# A nanobody against a YCII-related domain

The starting design was a 125-residue nanobody, modelled against a YCII-related domain-containing protein from an unclassified Leucobacter.

Target sequence: MRYLLLWHTDENELRERSPEWHEEIAAFLTRFEDELASTSELEWTEVLAPEAQAVMVGPGPVARDRDPAIEGKPLGRVWAVRAETRDRVVELASELAGELDAWIEVRAALPGSQRP

Starting nanobody sequence: QVQLVESGGGVVQTGDSLMLSCTVSGHISNILRVGWFRQTPRKQREFVAAIFWRTGFAIYGNSVKGRFTVSRDNAKNMVYLRMNSLKPEDTAVYFCAVRLKGRGFGDDEDSYDYWGQGTQVTVSS

Structure prediction before any mutation:
């Protein structure tokens, strides 16, 4: 079954983390992604551009910048994983949450809700 | 610089319950999870169970799922292994171990950084 692991980031907080923290996290995420790929559990992953580059497009002819006071923390990273059980995906999310010191949202991808 | 001390081992009968304790001390700020392993004289260490330090999410080896429960007491920095419905095959030295952040994944003993000295559990027929 497919799941998305979602990290909604506080960009100001990340900017204030030490260079050493950023190096350690980059190394961890590389190992995390490589290990999941080696077991065929990682389907894809993305790092999204900064929130300042996001645009909100309304149902009318209106567009505006994204405002975290309205929309909440922006999505910063996504991992699409295949796991046999919900317990396995919660285990993976717990690894991320512990290493990143952050909440990780876990969402199942439903059949037929995928790309056209 | 993490120290681990197991306690609670002993000799019990088939079908009995036993609770092991692991006291965790030292520099605990980077702990990701605490695991329990067991070893018989003729085999490699076998993963038994683990608990994520911050979330309390627990994972179990197939041979003990449904019989063993791992839990923690954050105020005391202790992790417990409650073993129910014990069998002679559960006879082993039981170790607690700590995995720090940044070490990778899996239940292999190689992914754990600090180990206790072990406590013997013997299950009689």
């Amino acid at each position: 079954m497919r799941y998305l692991l979602l990290w909604h980031t506080d960009e100001n907080e990340l900017r204030e983390r030490s260079p050493e923290w950023h190096e350690e996290i980059a190394a961890f995420l590389t190992r995390f992604e490589d290990e999941l790929a080696s077991t065929s559990e990682l389907e894809w992953t993305e790092v999204l551009a900064p929130e300042a580059q996001a645009v909100m497009v309304g149902p009318g002819p209106v567009a505006r910048d994204r405002d975290p006071a309205i929309e909440g923390k922006p999505l910063g990273r996504v991992w699409a994983v295949r796991a046999e059980t919900r317990d396995r995906v919660v285990e993976l999310a717990s690894e991320l949450a512990g290493e990143l010191d952050a909440w990780i949202e876990v969402r199942a991808a439903l059949p037929g809700s995928q790309r056209p | 610089q993490v120290q681990l001390v197991e306690s609670g081992g002993g000799v019990v009968q088939t079908g009995d319950s036993l609770m092991l304790s692991c006291t965790v001390s030292g520099h605990i700020s980077n702990i990701l999870r605490v695991g329990w392993f067991r070893q018989t004289p003729r085999k490699q260490r076998e993963f038994v169970a683990a608990i994520f330090w911050r979330t309390g999410f627990a994972i179990y080896g197939n041979s003990v799922k449904g019989r063993f429960t791992v839990s923690r007491d954050n105020a005391k920095n202790m992790v417990y292994l409650r073993m129910n419905s014990l069998k002679p095959e559960d006879t082993a030295v039981y170790f607690c171990a700590v995995r720090l952040k940044g070490r990778g994944f899996g239940d292999d003993e190689d992914s754990y950084d600090y180990w206790g000295q072990g406590t013997q559990v013997t299950v009689s027929s």

All structures and binding effects described here came from computation rather than measurement. Residues are numbered sequentially along each chain, without an antibody numbering scheme.

The nanobody sat on an acidic, mostly helical surface. In CDR1, Leu32 lay against target Gly98, and Arg33 formed a salt bridge with target Glu95. In CDR2, Phe52, Phe57 and Ile59 covered the target helix from Asp87 to Glu95, while Arg54 paired with target Asp101.

In CDR3, Arg99 also paired with target Glu95, Lys101 rested on target Gly98 and Glu99, and the Gly102 backbone hydrogen-bonded to target Arg31 and Glu99. Binder Phe105 packed against target Phe32, Glu35 and Glu95, and binder Asp107 lay near the like charge of target Glu91.

Each variant was compared with its parent sequence, meaning the best design up to that point.

## CDR1 and the helix around target Gly98

With L32W and R103K made together, binding was predicted to be poorer. In the parent sequence, binder Leu32 had packed on target Gly98, and Arg103 in CDR3 had only grazed target Arg31 and Glu99. The variant could not be placed reliably on the target. Tryptophan may have been too bulky to sit so near the helix backbone, but the two mutations were not separated.

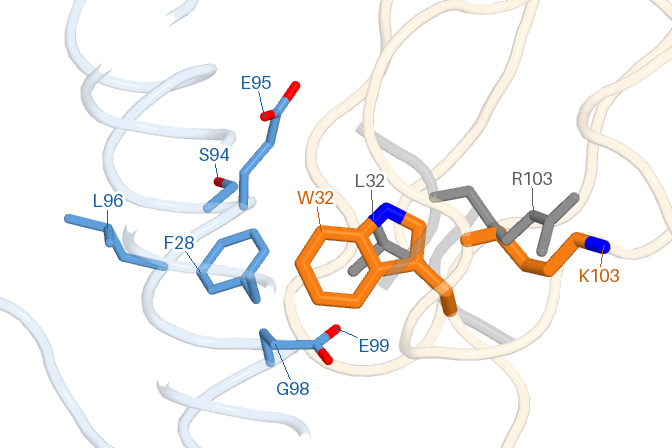
The L32W and R103K variant near target Glu95, Gly98 and Glu99, with old side chains in gray, new ones in orange and target residues in blue. Each close-up shows one of several predicted models, with close polar atoms joined by dashes; a bond that most other predictions lack is treated as absent in the text.

In the R33G variant, the modelled association was weaker than in the parent sequence. Binder Arg33 had supplied a salt bridge to target Glu95, and without it no dependable binding arrangement emerged. Glycine has no charge and loosens the backbone, and either change could have unsettled CDR1.

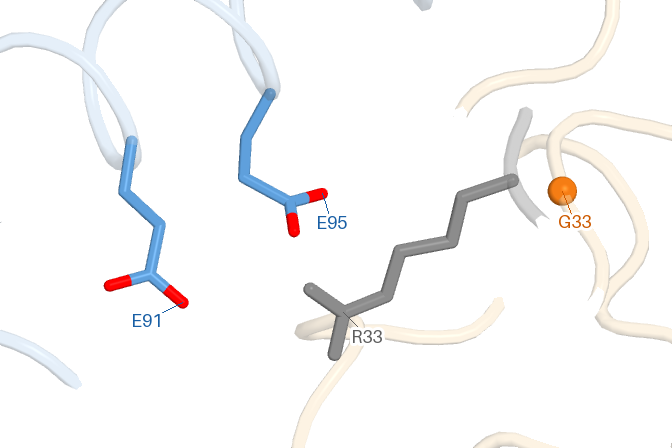
R33G beside target Glu91 and Glu95.

The L32I variant's predicted affinity rose above that of the parent sequence. Isoleucine kept leucine's contact with target Gly98 and also reached Glu99, although binder Lys101 lost its hydrogen bond to the Gly98 backbone. Glycine leaves a shallow patch on a helix, and isoleucine, the same size as leucine but branched nearer the backbone, perhaps fitted it more closely. L32I was carried forward.

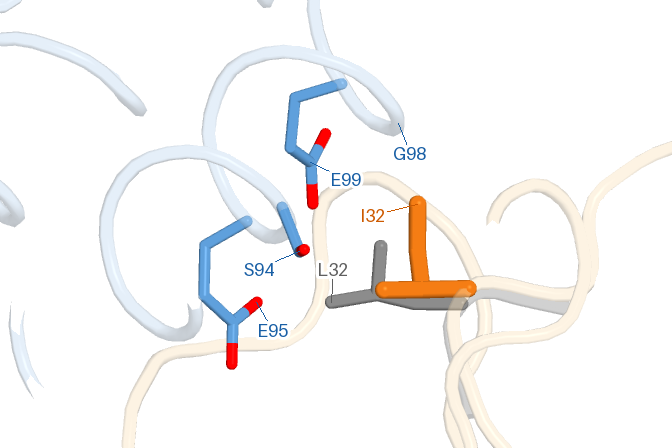
L32I with target Ser94, Glu95, Gly98 and Glu99.

## The edge near target Asp101 and the central glutamates

The R54Y variant's affinity was estimated to be close to that of the parent sequence. Binder Arg54 had packed and formed a salt bridge with target Asp101, and had hydrogen-bonded to the Ala97 backbone. Tyrosine gave these up and lay on target Gly98 instead. Either the new packing compensated, or the salt bridge was worth little, as is common where water competes for the charges. The mutation was not kept.

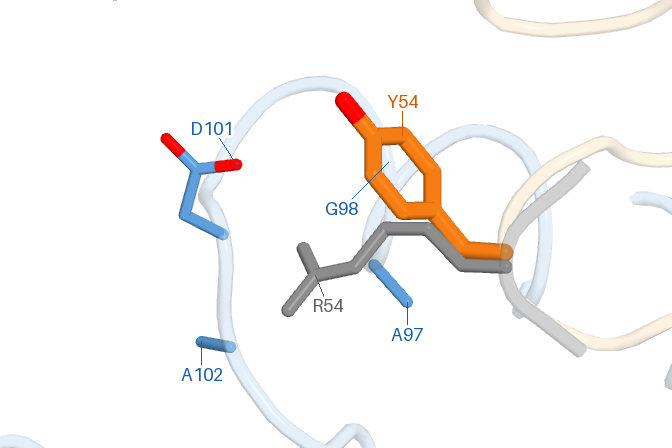
R54Y near target Ala97, Gly98 and Asp101.

R54H with D113A was likely an improvement in modelled binding. His54 lost arginine's contacts with target Ala97 and Asp101 and made no lasting ones of its own. Binder position 113, in CDR3, had no consistent target contact before or after. Elsewhere, the backbone of binder Gly106 gained a hydrogen bond to target Glu95.

Contacts at the mutated positions did not explain the gain, and neither mutation could be credited alone. The pair left net charge about unchanged, so a general electrostatic effect was not an obvious explanation either. Both were carried forward.

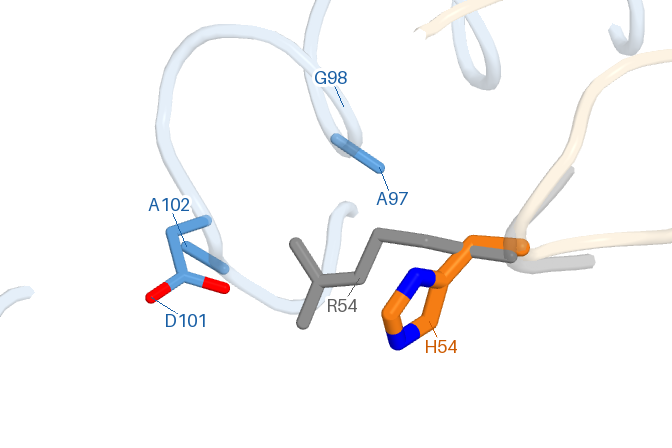
R54H near target Ala97, Gly98, Asp101 and Ala102.

When R33Y and L100A were combined, binding was expected to be much poorer. Binder Arg33 had paired with target Glu95, whereas Leu100 in CDR3 had only brushed target Glu99. No trustworthy complex was obtained. Tyrosine can donate a hydrogen bond but cannot offset a carboxylate's charge, so the result agreed with R33G in suggesting a need for arginine. Shortening Leu100 may also have removed support from its loop.

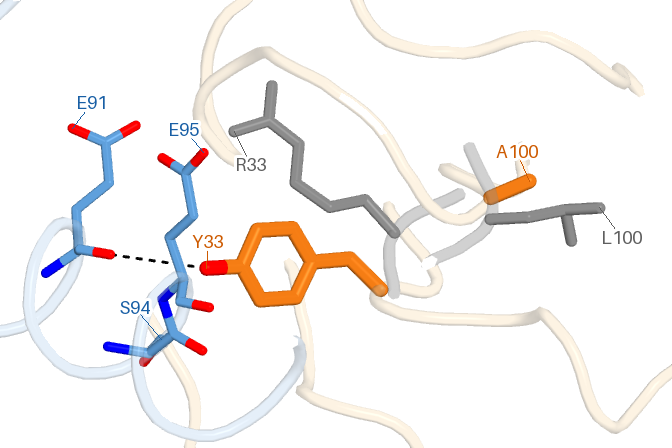
The R33Y and L100A variant near target Glu91, Ser94 and Glu95.

## The helix from target Glu24 to Leu36 and its neighbour

In the variant carrying G102F and F105I, the computed association was stronger than in the parent sequence. Binder Phe102 kept glycine's backbone hydrogen bond to target Glu99 and added packing against target Glu24 and Ile25. Binder Ile105 retained phenylalanine's contacts with target Phe32, Glu35 and Glu95, extended them to Phe28 and Leu36, and formed a backbone hydrogen bond to Glu35. The bond from binder Gly106 to target Glu95 disappeared.

The pair plausibly buried more nonpolar surface, with a ring reaching previously uncovered residues and a smaller side chain settling between the helices. Their separate contributions were unknown, and both were carried forward.

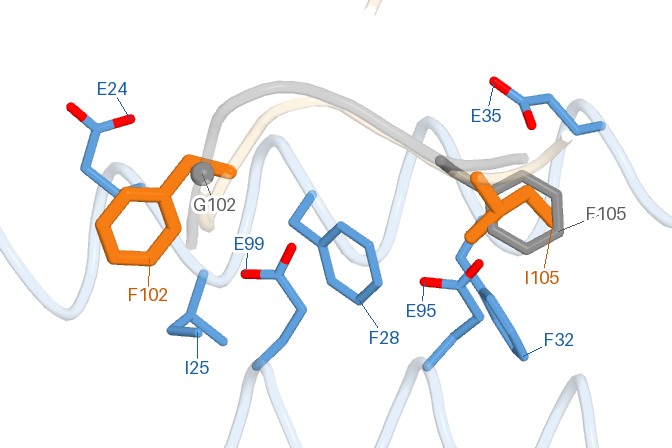
G102F and F105I among target Glu24, Ile25, Phe28, Phe32, Glu35, Glu95 and Glu99.

The G104E variant's modelled affinity sank below that of the parent sequence. Binder Gly104 had lain lightly against target Phe28, Arg31, Glu35 and Glu95. Glutamate kept only a glancing contact with Arg31 and formed no salt bridge with it. A negative charge was probably unwelcome among the target's glutamates, and the loop may also have needed glycine's flexibility.

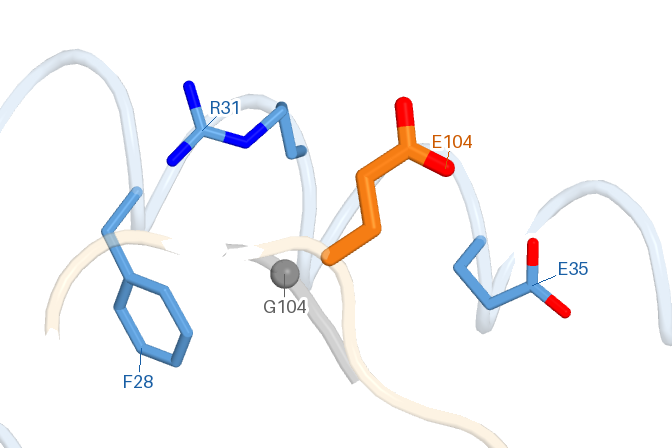
G104E near target Phe28, Arg31 and Glu35.

With F52Y and R103T, affinity was estimated to be lower than that of the parent sequence. Binder Tyr52 preserved phenylalanine's packing on target Glu91, Ser94 and Glu95 and added a hydrogen bond to Glu95. Binder Thr103, like the arginine before it, scarcely met target Arg31 and Glu99.

The contacts did not account for the decline. Burying a hydroxyl can cost more than its hydrogen bond repays, and R103T removed a positive charge near an acidic surface, so either mutation could have been responsible.

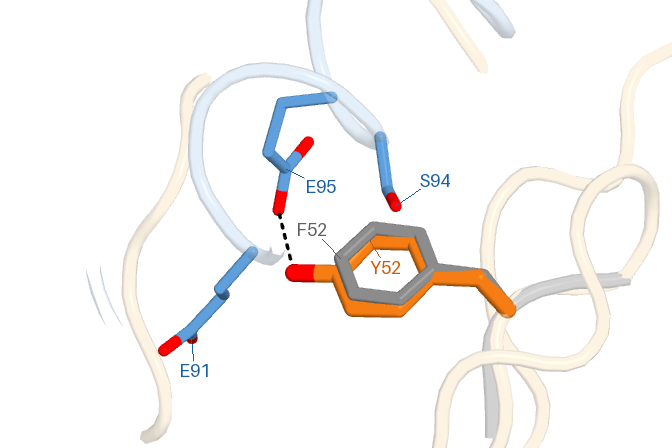
F52Y against target Glu91, Ser94 and Glu95.

## The stretch from target Glu91 to Asp101

I32Y with R33H was likely a major setback for predicted binding. In the parent sequence, binder Ile32 covered target Gly98 and Glu99, and Arg33 by now bridged to both Glu91 and Glu95. The variant had no convincing placement. Histidine is shorter than arginine and mostly uncharged at neutral pH, while tyrosine may have crowded the helix, as suspected for tryptophan. The damage could not be divided between them.

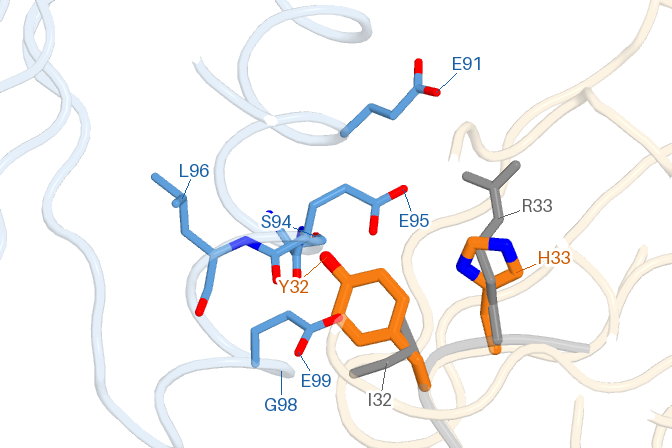
The I32Y and R33H variant laid onto the parent's pose, near target Glu91, Glu95, Gly98 and Glu99.

When K101H was made, binding was predicted to be far poorer. Binder Lys101 had lain along target Glu99 and formed a salt bridge with target Asp101. With histidine there, the position of the whole nanobody became uncertain. This single mutation suggested that lysine's long, flexible chain and terminal charge suited this acidic end of the helix much better than a short ring did.

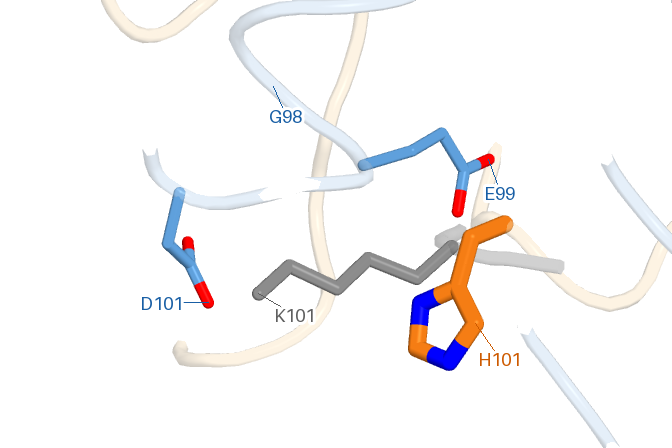
The K101H variant laid onto the parent's pose, beside target Gly98, Glu99 and Asp101.

In the R99V and K101N variant, the modelled association was much weaker than in the parent sequence. The mutations removed the side chains that had paired with target Glu95 and Asp101, respectively, and no reliable complex remained. Neither valine nor asparagine offers the same reach or charge. Since replacing binder Lys101 alone had already been very costly, this variant did not establish how much binder Arg99 mattered.

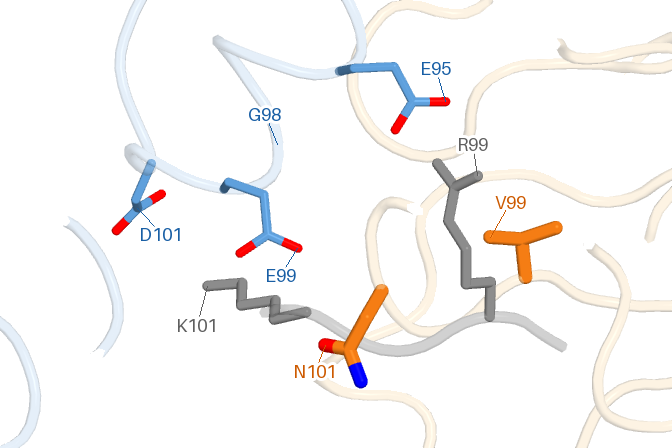
R99V and K101N near target Glu95, Gly98, Glu99 and Asp101.

## Around target Ser94 and the interface margins

The T55N variant's computed affinity climbed above that of the parent sequence. In CDR2, Thr55 had packed on target Ser94 and hydrogen-bonded to it, and asparagine kept only the hydrogen bond. Next door, however, binder His54 gained packing on target Ser94 and Ala97 and a hydrogen bond to the Ser94 backbone. Asparagine is comfortable in turns and may have let the loop bring histidine onto the helix. T55N was carried forward.

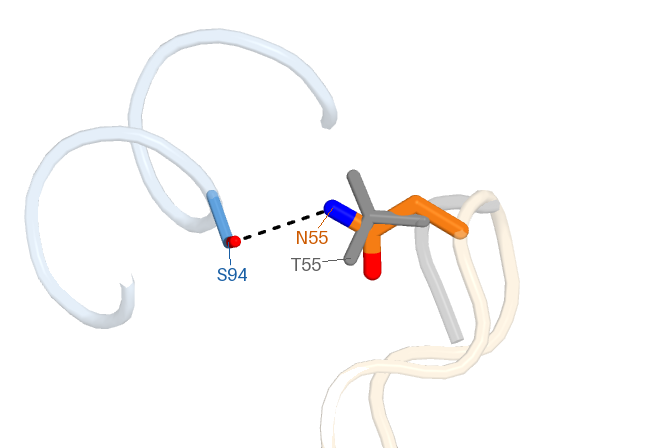
T55N beside target Ser94.

The S111D variant's affinity was estimated to be about level with that of the parent sequence. Neither serine nor aspartate at this CDR3 position made sustained contact with the target. The salt bridge from binder Lys101 to target Asp101 dropped out without evident cost, hinting that lysine's value went beyond that one pairing. The mutation was not kept.

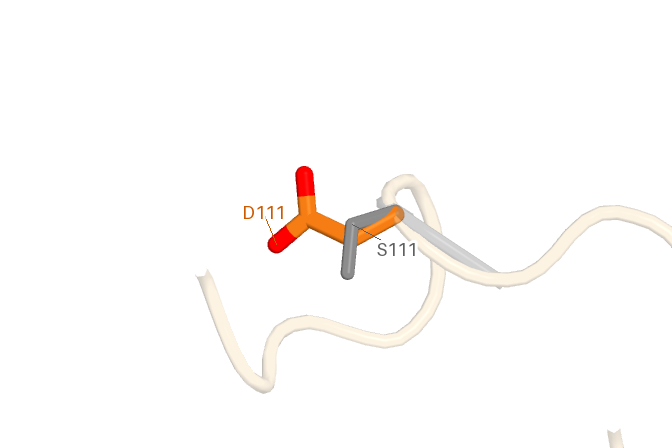
S111D, with no target residue close enough to be drawn.

I32P with H54R was likely a severe setback for modelled binding. Binder Ile32 had packed on target Gly98 and Glu99. Binder His54 had rested on target Ser94, Ala97 and Gly98, hydrogen-bonding to the backbone of Ser94 and Gly98. The variant could not be positioned with confidence. Proline, which restricts the backbone and lacks an amide hydrogen, may have distorted CDR1. Arginine had been tolerated at position 54 earlier, but losing histidine's new contacts could also have contributed.

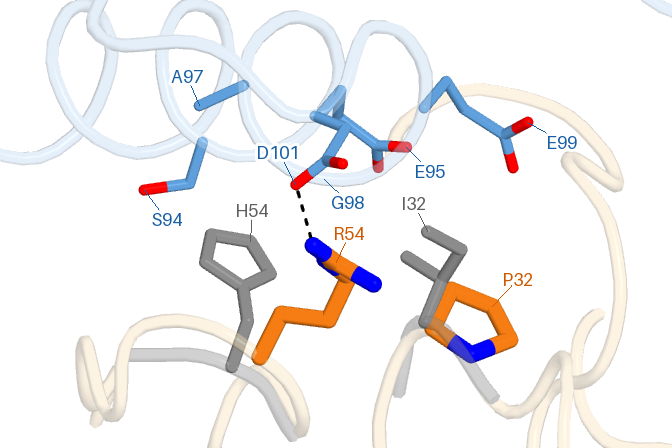
I32P and H54R near target Ser94, Glu95, Ala97, Gly98, Glu99 and Asp101.

## The resulting interface

The best design overall carried L32I, R54H, T55N, G102F, F105I and D113A. It was predicted to bind far better than the starting design, with a confidently modelled interface.

Final nanobody sequence: QVQLVESGGGVVQTGDSLMLSCTVSGHISNIIRVGWFRQTPRKQREFVAAIFWHNGFAIYGNSVKGRFTVSRDNAKNMVYLRMNSLKPEDTAVYFCAVRLKFRGIGDDEDSYAYWGQGTQVTVSS

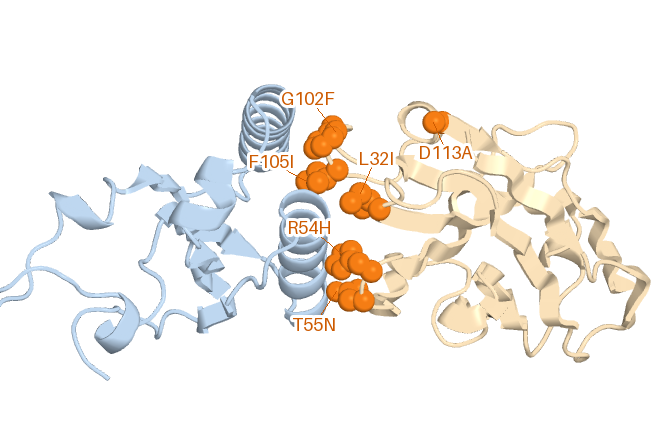
The whole final complex, with the target in pale blue, the binder in pale orange and side chains that differ from the start as orange spheres.

The predictions favored long, positive side chains facing the target's acids: binder Arg33 at Glu91 and Glu95, and binder Lys101 at Glu99 and Asp101. Binder Arg99 also paired with Glu95, although it was never tested alone.

Around these charges, the favored design had compact Ile32 over target Gly98, with His54 and Asn55 hydrogen-bonding around target Ser94. Binder Phe102 covered target Glu24 and Ile25, and Ile105 settled against target Phe32 and Leu36. Binder Phe52, Phe57 and Ile59 kept their nonpolar cover of the helix around target Glu91.

The predictions argued against giving up the positive side chains at binder positions 33 and 101, and against glutamate at 104. Less certainly, because they came with other mutations, large rings or proline at 32 and tyrosine at 52 also appeared best avoided.